# Mutating a nanobody against a bacterial PsbP domain protein

A tryptophan on a β-strand marked out this site on the target, a bacterial PsbP C-terminal domain-containing protein. Around it lay hydrophobic side chains, a helix and several acidic residues. Every structure and binding outcome here was computed, and none was measured.

Target sequence: MIKNKIIQMGLIAMLGLGFYTAPARADWISHEGANVKLYVPDGWKQDVNGDGILVVNPQDESLMVMFWVIDGVDIKAVLDAFGPEFEKIVQDIQYQSEEPGEITINGMQAYYIQGTGQVEGEAADWEVAVIMADKPLIVVSIAQKGAFNRHEATLTKMVKSIKAAS

Starting nanobody: QVQLVESGGGLVQPGGSLRLSCVDSRSSRNVLLANWYRQAPGKERELVAALFGESFAEYADSVKGRFTISRDNAKNTVYLQMRDLKPEDTAVYYCNLYYYLRGGKSPWGQGTQVTVSS

Structure prediction before any mutation:
Amino acid sequence: MIKNKIIQMGLIAMLGLGFYTAPARADWISHEGANVKLYVPDGWKQDVNGDGILVVNPQDESLMVMFWVIDGVDIKAVLDAFGPEFEKIVQDIQYQSEEPGEITINGMQAYYIQGTGQVEGEAADWEVAVIMADKPLIVVSIAQKGAFNRHEATLTKMVKSIKAAS
Amino acid sequence: QVQLVESGGGLVQPGGSLRLSCVDSRSSRNVLLANWYRQAPGKERELVAALFGESFAEYADSVKGRFTISRDNAKNTVYLQMRDLKPEDTAVYYCNLYYYLRGGKSPWGQGTQVTVSS
């Protein structure tokens, strides 16, 4: 049984550890729009567009992580437009906490909120974060129940790797 | 084989308009993220527009204000409305769809040619 608190605590705790997985065919991937790079592990699928959107998922496709550059300077307005669309995708949303969490990733402030819900009638876990890179990134994760735990080590390594490209 | 089909391209003068369509003939899966890409001869494929859900969209700087991505769920179709077309918009346009969990990414279609020439 997977709890949102366990997933959240695992992500937070593992952000401080910093593991590097060699020698797989894992590659640094650049998100040129936000001027960041991150490590995508070997065996994960990726669809890289250097200007705006990076999508990654594990080979079993049990979860998806999208990195979306925010083009405007009014982050609140962008999130107010994004939220209703997210709520159309995830039904029966249950938030894990009343307030967003905060963390620093390689010198960049990040804010996150997570919870549960239903996607096309299937139980799902989700997390939405904003990372304050050169241009802010919305990071959207949607996972089958259990998938965040199953991929916890890999997700933590990927998130902890996010840093300014130059 | 069942595959994604782009259509609606053609030859148009500068300043003209075209509406591209993208249909995935596979049934019933809801689109989470829809993308339009383009590829000019000798260039890399580049993202032109992306749509999350029904109305949260982002555009490449070169097309912002001129192109609009949208979708019609009843027809399972994604559109790219192109206005004020310029010679530099000449390319083969491809769409690509991400579905909800387990649905993965659509295969690439053959694309649709847009040619802007005076």

Numbering runs sequentially along each chain, without an antibody scheme. Each trial mutated the template, meaning the best nanobody so far, and was compared with it.

## Trial 1: leucine 32 to methionine and alanine 57 to valine

The predicted verdict on this pair was worse binding. In CDR1, Leu32 had rested against the target's Met64, Ile89 and Ile142, while Ala57 in CDR2 only grazed the site's tryptophan, Trp68. The variant could not be placed reliably, so neither mutation could be singled out.

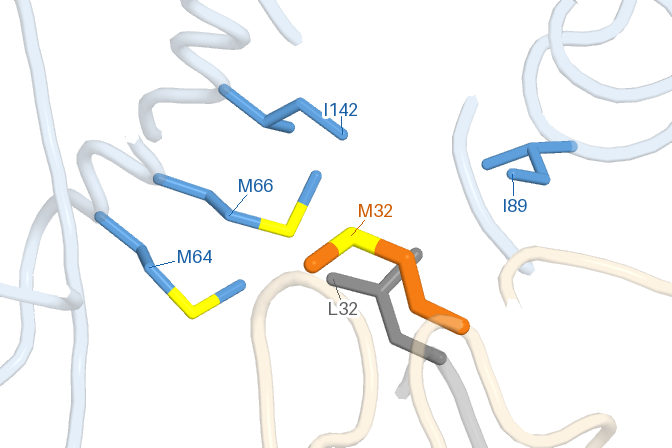
Leucine 32 to methionine near target Met64, Met66, Ile89 and Ile142, with the old side chain gray, the new one orange and target residues blue. The close-ups each come from a single predicted structure, whose polar contacts are dashed; a bond that most other predictions lack is treated as absent in the text.

## Trial 2: phenylalanine 52 to tyrosine

This mutation reduced predicted engagement relative to the template. Phe52 in CDR2 had nestled among the target's Met66, Trp68, Phe82, Glu85, Phe86 and Ile89. Tyrosine gave no dependable pose, perhaps because its hydroxyl was costly to bury in such oily surroundings.

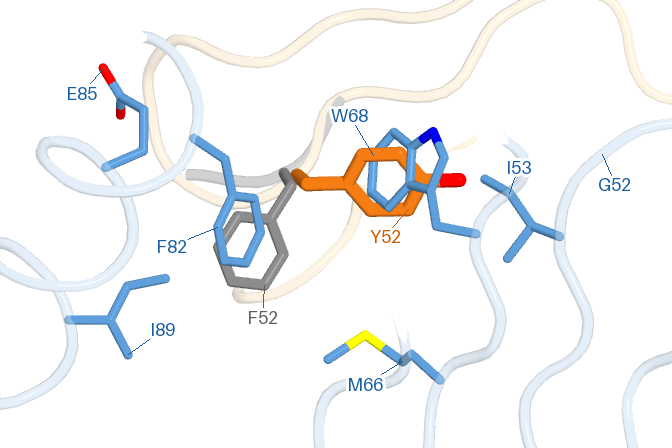
Phenylalanine 52 to tyrosine, overlaid on the earlier pose near target Met66, Trp68, Phe82 and Ile89.

## Trial 3: leucine 101 to glycine

Predicted binding by this variant surpassed the template's. Leu101 in CDR3 had leaned on the target's Ser62 and Gln144, whereas glycine only brushed Glu61 and Gln144. Elsewhere, the binder's Glu54 settled against target Lys88. Leucine may have suited that polar edge poorly, or glycine may have let the loop relax. Gly101 was carried forward.

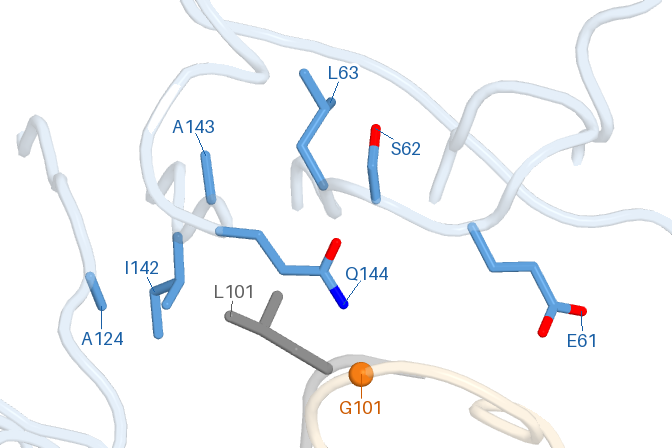
Leucine 101 to glycine beside target Glu61, Ser62 and Gln144.

## Trial 4: leucine 33 to isoleucine and serine 55 to glutamine

Modelled binding after these mutations was on par with the template's. Ile33 in CDR1 kept leucine's contacts with target Met66 and Trp68 and added Ile53. Gln55 in CDR2 retained the backbone hydrogen bond to target Glu85 but traded serine's side-chain bond for simple packing.

The binder's Arg29 also gained a salt bridge to target Glu120, and its Tyr100 a hydrogen bond to the target's Gln144 backbone. Gains and losses may have cancelled, and the template stayed as it was.

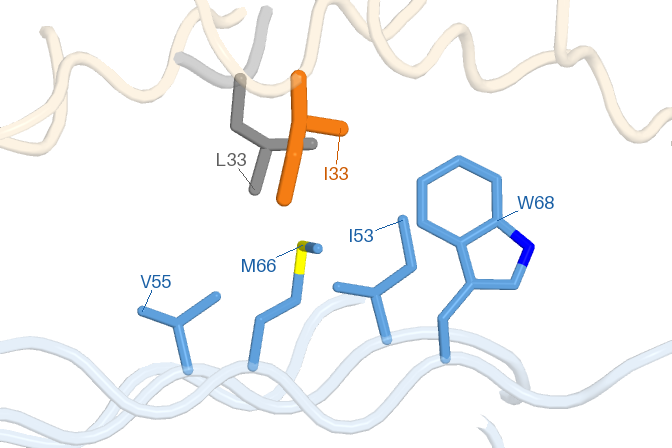
Leucine 33 to isoleucine among target Ile53, Val55, Met66 and Trp68.

## Trial 5: glutamate 58 to lysine and tyrosine 98 to arginine

With this pair, the predicted interaction was strongly favoured. Glu58 in CDR2 had touched target Trp68 and, in the starting model, sat near the like charge of Asp71. Lysine kept the Trp68 contact, added Ile53 and hydrogen-bonded to the target backbone at Asp51 and Val69.

In CDR3, Tyr98 had hydrogen-bonded to target Asp47 and lain against it, Val55 and Met64. Arginine kept Val55 and bonded to Asn57 instead. The binder's Tyr100 also gained a bond to the target's Gln144 backbone. Added positive charge plausibly suited this acidic surface, though the gain could not be divided between the mutations. Both joined the template.

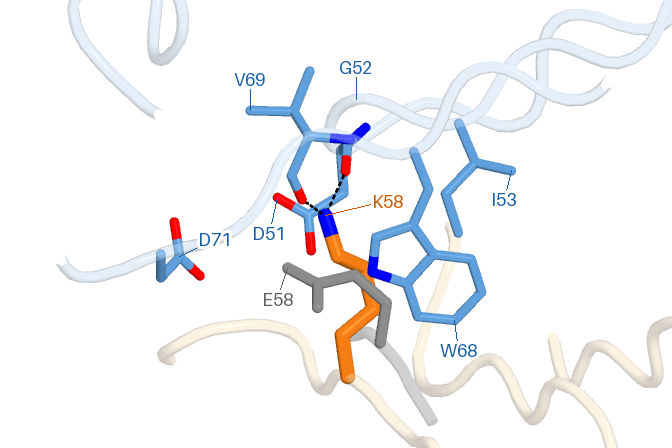
Glutamate 58 to lysine near target Asp51, Ile53, Trp68, Val69 and Asp71.

## Trial 6: phenylalanine 56 to serine and lysine 58 to tyrosine

When these mutations were applied, predicted binding weakened sharply. Phe56 in CDR2 had fitted between the target's Trp68, Ile138 and helix residues Val78, Ala81, Phe82 and Glu85. Serine could hardly fill that space, and tyrosine lacked the charged amine of Lys58. No credible pose emerged, and either loss could have been responsible.

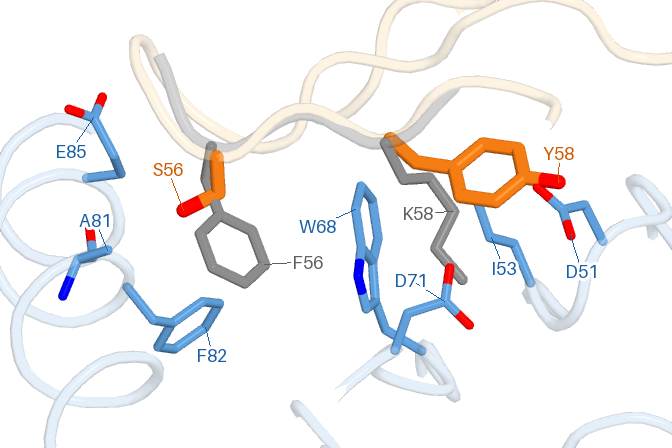
Phenylalanine 56 to serine and lysine 58 to tyrosine, overlaid on the earlier pose near target Trp68, Asp71, Phe82 and Glu85.

## Trial 7: arginine 102 to histidine

The computed verdict here was worse binding. Both side chains at this CDR3 position only skimmed target Glu61, but the binder's Lys105 lost its contact with target Asp47. Giving up a positive charge near acidic residues may have mattered.

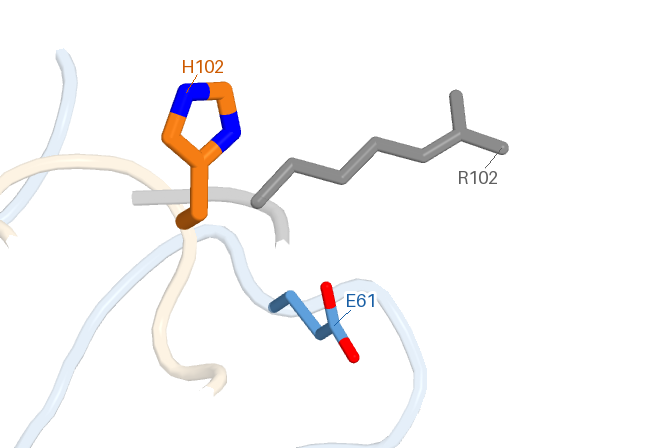
Arginine 102 to histidine beside target Glu61.

## Trial 8: arginine 29 to serine and alanine 57 to valine

These mutations greatly reduced predicted engagement. Arg29 in CDR1 had been in faint contact with target Glu120, as had Ala57 with target Trp68. The variant had no trustworthy pose, and such light contacts did not explain so large a drop. Val57 had also appeared in trial 1, but was never tested alone.

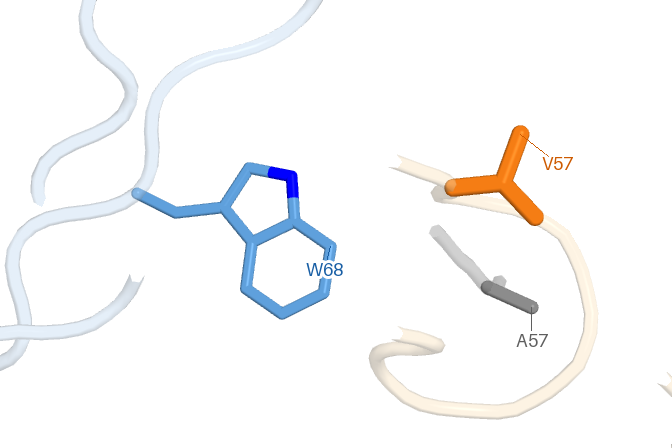
Alanine 57 to valine beside target Trp68.

## Trial 9: glycine 53 to phenylalanine

Modelled binding by this variant trailed the template's by a wide margin. Gly53 in CDR2 had just reached Glu85 and Ile89 on the target helix, and its replacement left the pose uncertain. There may have been no room for a ring, or the turn may have needed glycine's backbone freedom.

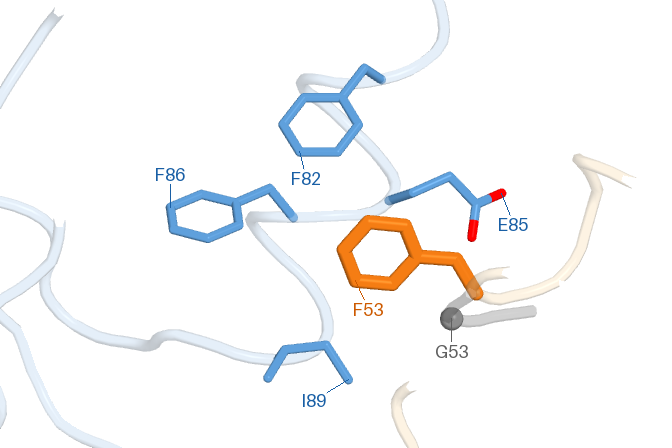
Glycine 53 to phenylalanine near target Phe82, Glu85, Phe86 and Ile89.

## Trial 10: asparagine 96 to arginine

After this mutation, predicted binding was worse than the template's. Neither residue, at the base of CDR3, touched the target consistently, so the contacts offered no explanation. Extra positive charge was evidently not enough in itself.

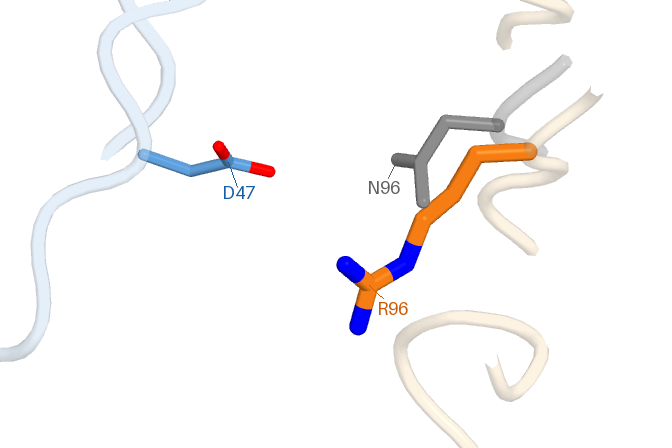
Asparagine 96 to arginine, shown with target Asp47.

## Trial 11: phenylalanine 52 to arginine and serine 55 to tyrosine

Under this pair, the computed interaction was heavily disfavoured. Phe52 had filled the target's hydrophobic pocket, and Ser55 had bonded to target Glu85 through both backbone and side chain. The variant found no convincing placement. Burying a charge at 52 was a likely cost, although the bulky Tyr55 could have contributed.

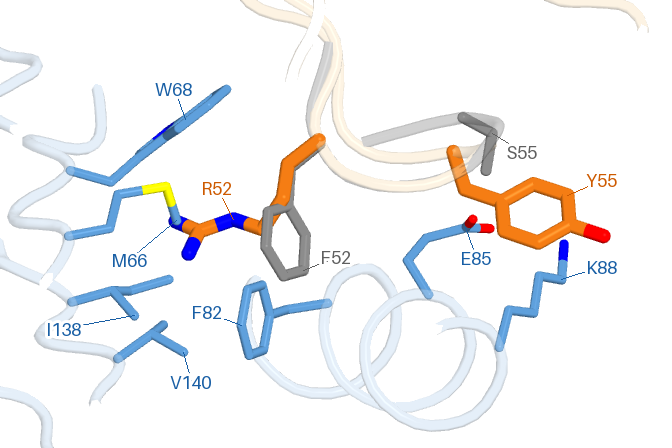
Phenylalanine 52 to arginine and serine 55 to tyrosine, overlaid on the earlier pose near target Met66, Trp68, Phe82, Glu85 and Lys88.

## Trial 12: phenylalanine 52 to tyrosine

Applied to the current template, this mutation weakened predicted binding. Unlike in trial 2, tyrosine could be placed, and it touched the same target residues as phenylalanine, including Met66, Phe82 and Phe86. It made no hydrogen bond to the target, consistent with a hydroxyl buried without compensation.

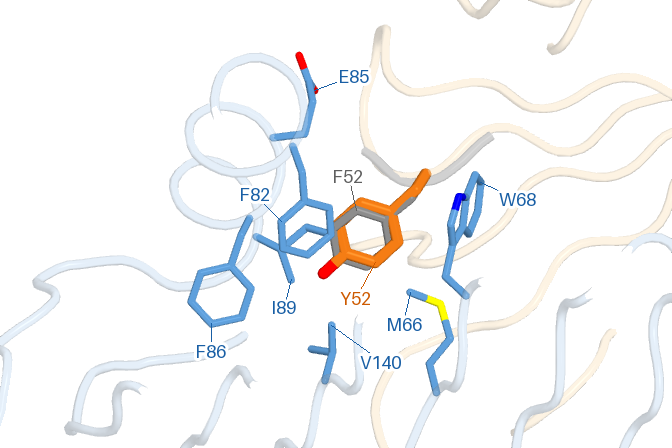
Phenylalanine 52 to tyrosine among target Met66, Trp68, Phe82, Phe86 and Ile89.

## Trial 13: arginine 29 to histidine

The predicted verdict was much worse binding. Histidine actually sat more fully against target Glu120 than arginine had, so packing did not account for the result. The loss of a long, charged side chain near that glutamate might, which would also fit trial 8.

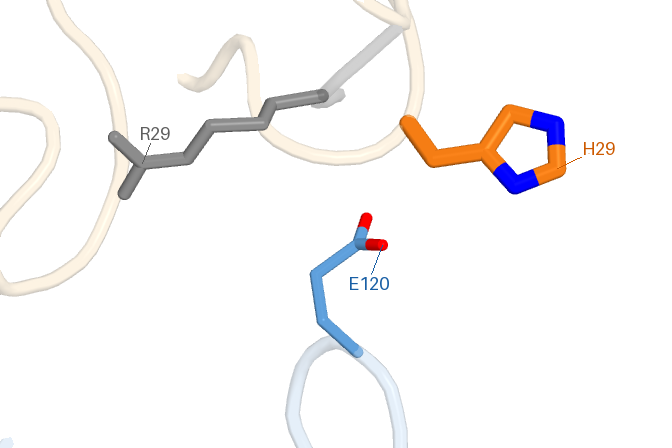
Arginine 29 to histidine beside target Glu120.

## Trial 14: alanine 50 to proline

This mutation improved predicted engagement relative to the template. At the start of CDR2, Ala50 had been only lightly touching target Ile53 and Trp68, and proline sat snugly against both. The binder's Tyr100 gained contacts with target Ala124 and Gln144 and a hydrogen bond to the Ala123 backbone.

In exchange, the binder lost hydrogen bonds from Asn30 to target Glu120 and from Tyr37 to target Asn49, along with Leu32's contact with target Ile89. The ring probably filled a small gap and shifted the fit. Pro50 was kept.

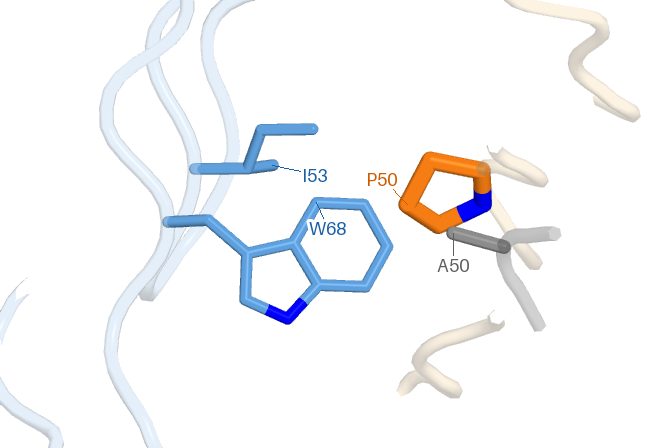
Alanine 50 to proline beside target Ile53 and Trp68.

## Trial 15: arginine 29 to asparagine and phenylalanine 52 to alanine

Predicted binding by this variant fell far behind the template's. Arg29 had lain against target Glu120, and Phe52 against target Met66, Phe82, Glu85, Phe86, Ile89 and Val140. No reliable pose remained. Alanine presumably left the pocket empty, but both positions had been sensitive alone, so neither could take all the blame.

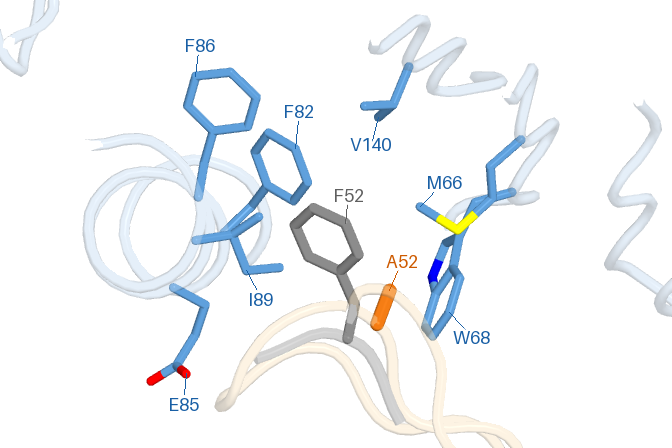
Phenylalanine 52 to alanine, overlaid on the earlier pose near target Met66, Phe82, Phe86, Ile89 and Val140.

## The resulting nanobody

The best design came from trial 14 and carried Pro50, Lys58, Arg98 and Gly101. It had a confidently modelled interface and was predicted to bind far better than the starting nanobody.

Final sequence: QVQLVESGGGLVQPGGSLRLSCVDSRSSRNVLLANWYRQAPGKERELVAPLFGESFAKYADSVKGRFTISRDNAKNTVYLQMRDLKPEDTAVYYCNLRYYGRGGKSPWGQGTQVTVSS

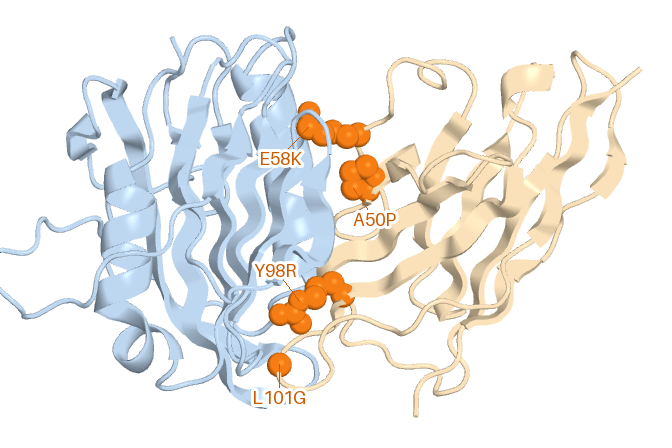
The whole final complex, with the target pale blue, the binder pale orange and side chains that differ from the start as orange spheres.

## What this target wants from a binder

The predictions favoured a hydrophobic core built on CDR2. Binder Phe52 filled the pocket lined by target Met66, Phe82, Phe86 and Ile89, Phe56 lay between Trp68 and the helix, and a compact Pro50 covered Ile53 and Trp68. Binder Glu54 and Ser55 held the helix through target Lys88 and Glu85.

Around that core, they favoured long, positive side chains facing acidic residues. In the final model, binder Lys58 paired with target Asp71, Arg98 bridged Asp47 and Glu61, and Arg29 lay against Glu120. In CDR3, Tyr100 spread over the target from Val119 to Ala124 and from Ile142 to Gln144, while glycine was preferred to leucine at 101.

The changes to avoid, by these predictions, were replacing Phe52 even with tyrosine, putting a large ring at 53, swapping Arg29 or Arg102 for histidine, and adding arginine at 96. Serine at 56, tyrosine at 58 and valine at 57 were suspect too, though each was tried only alongside another mutation.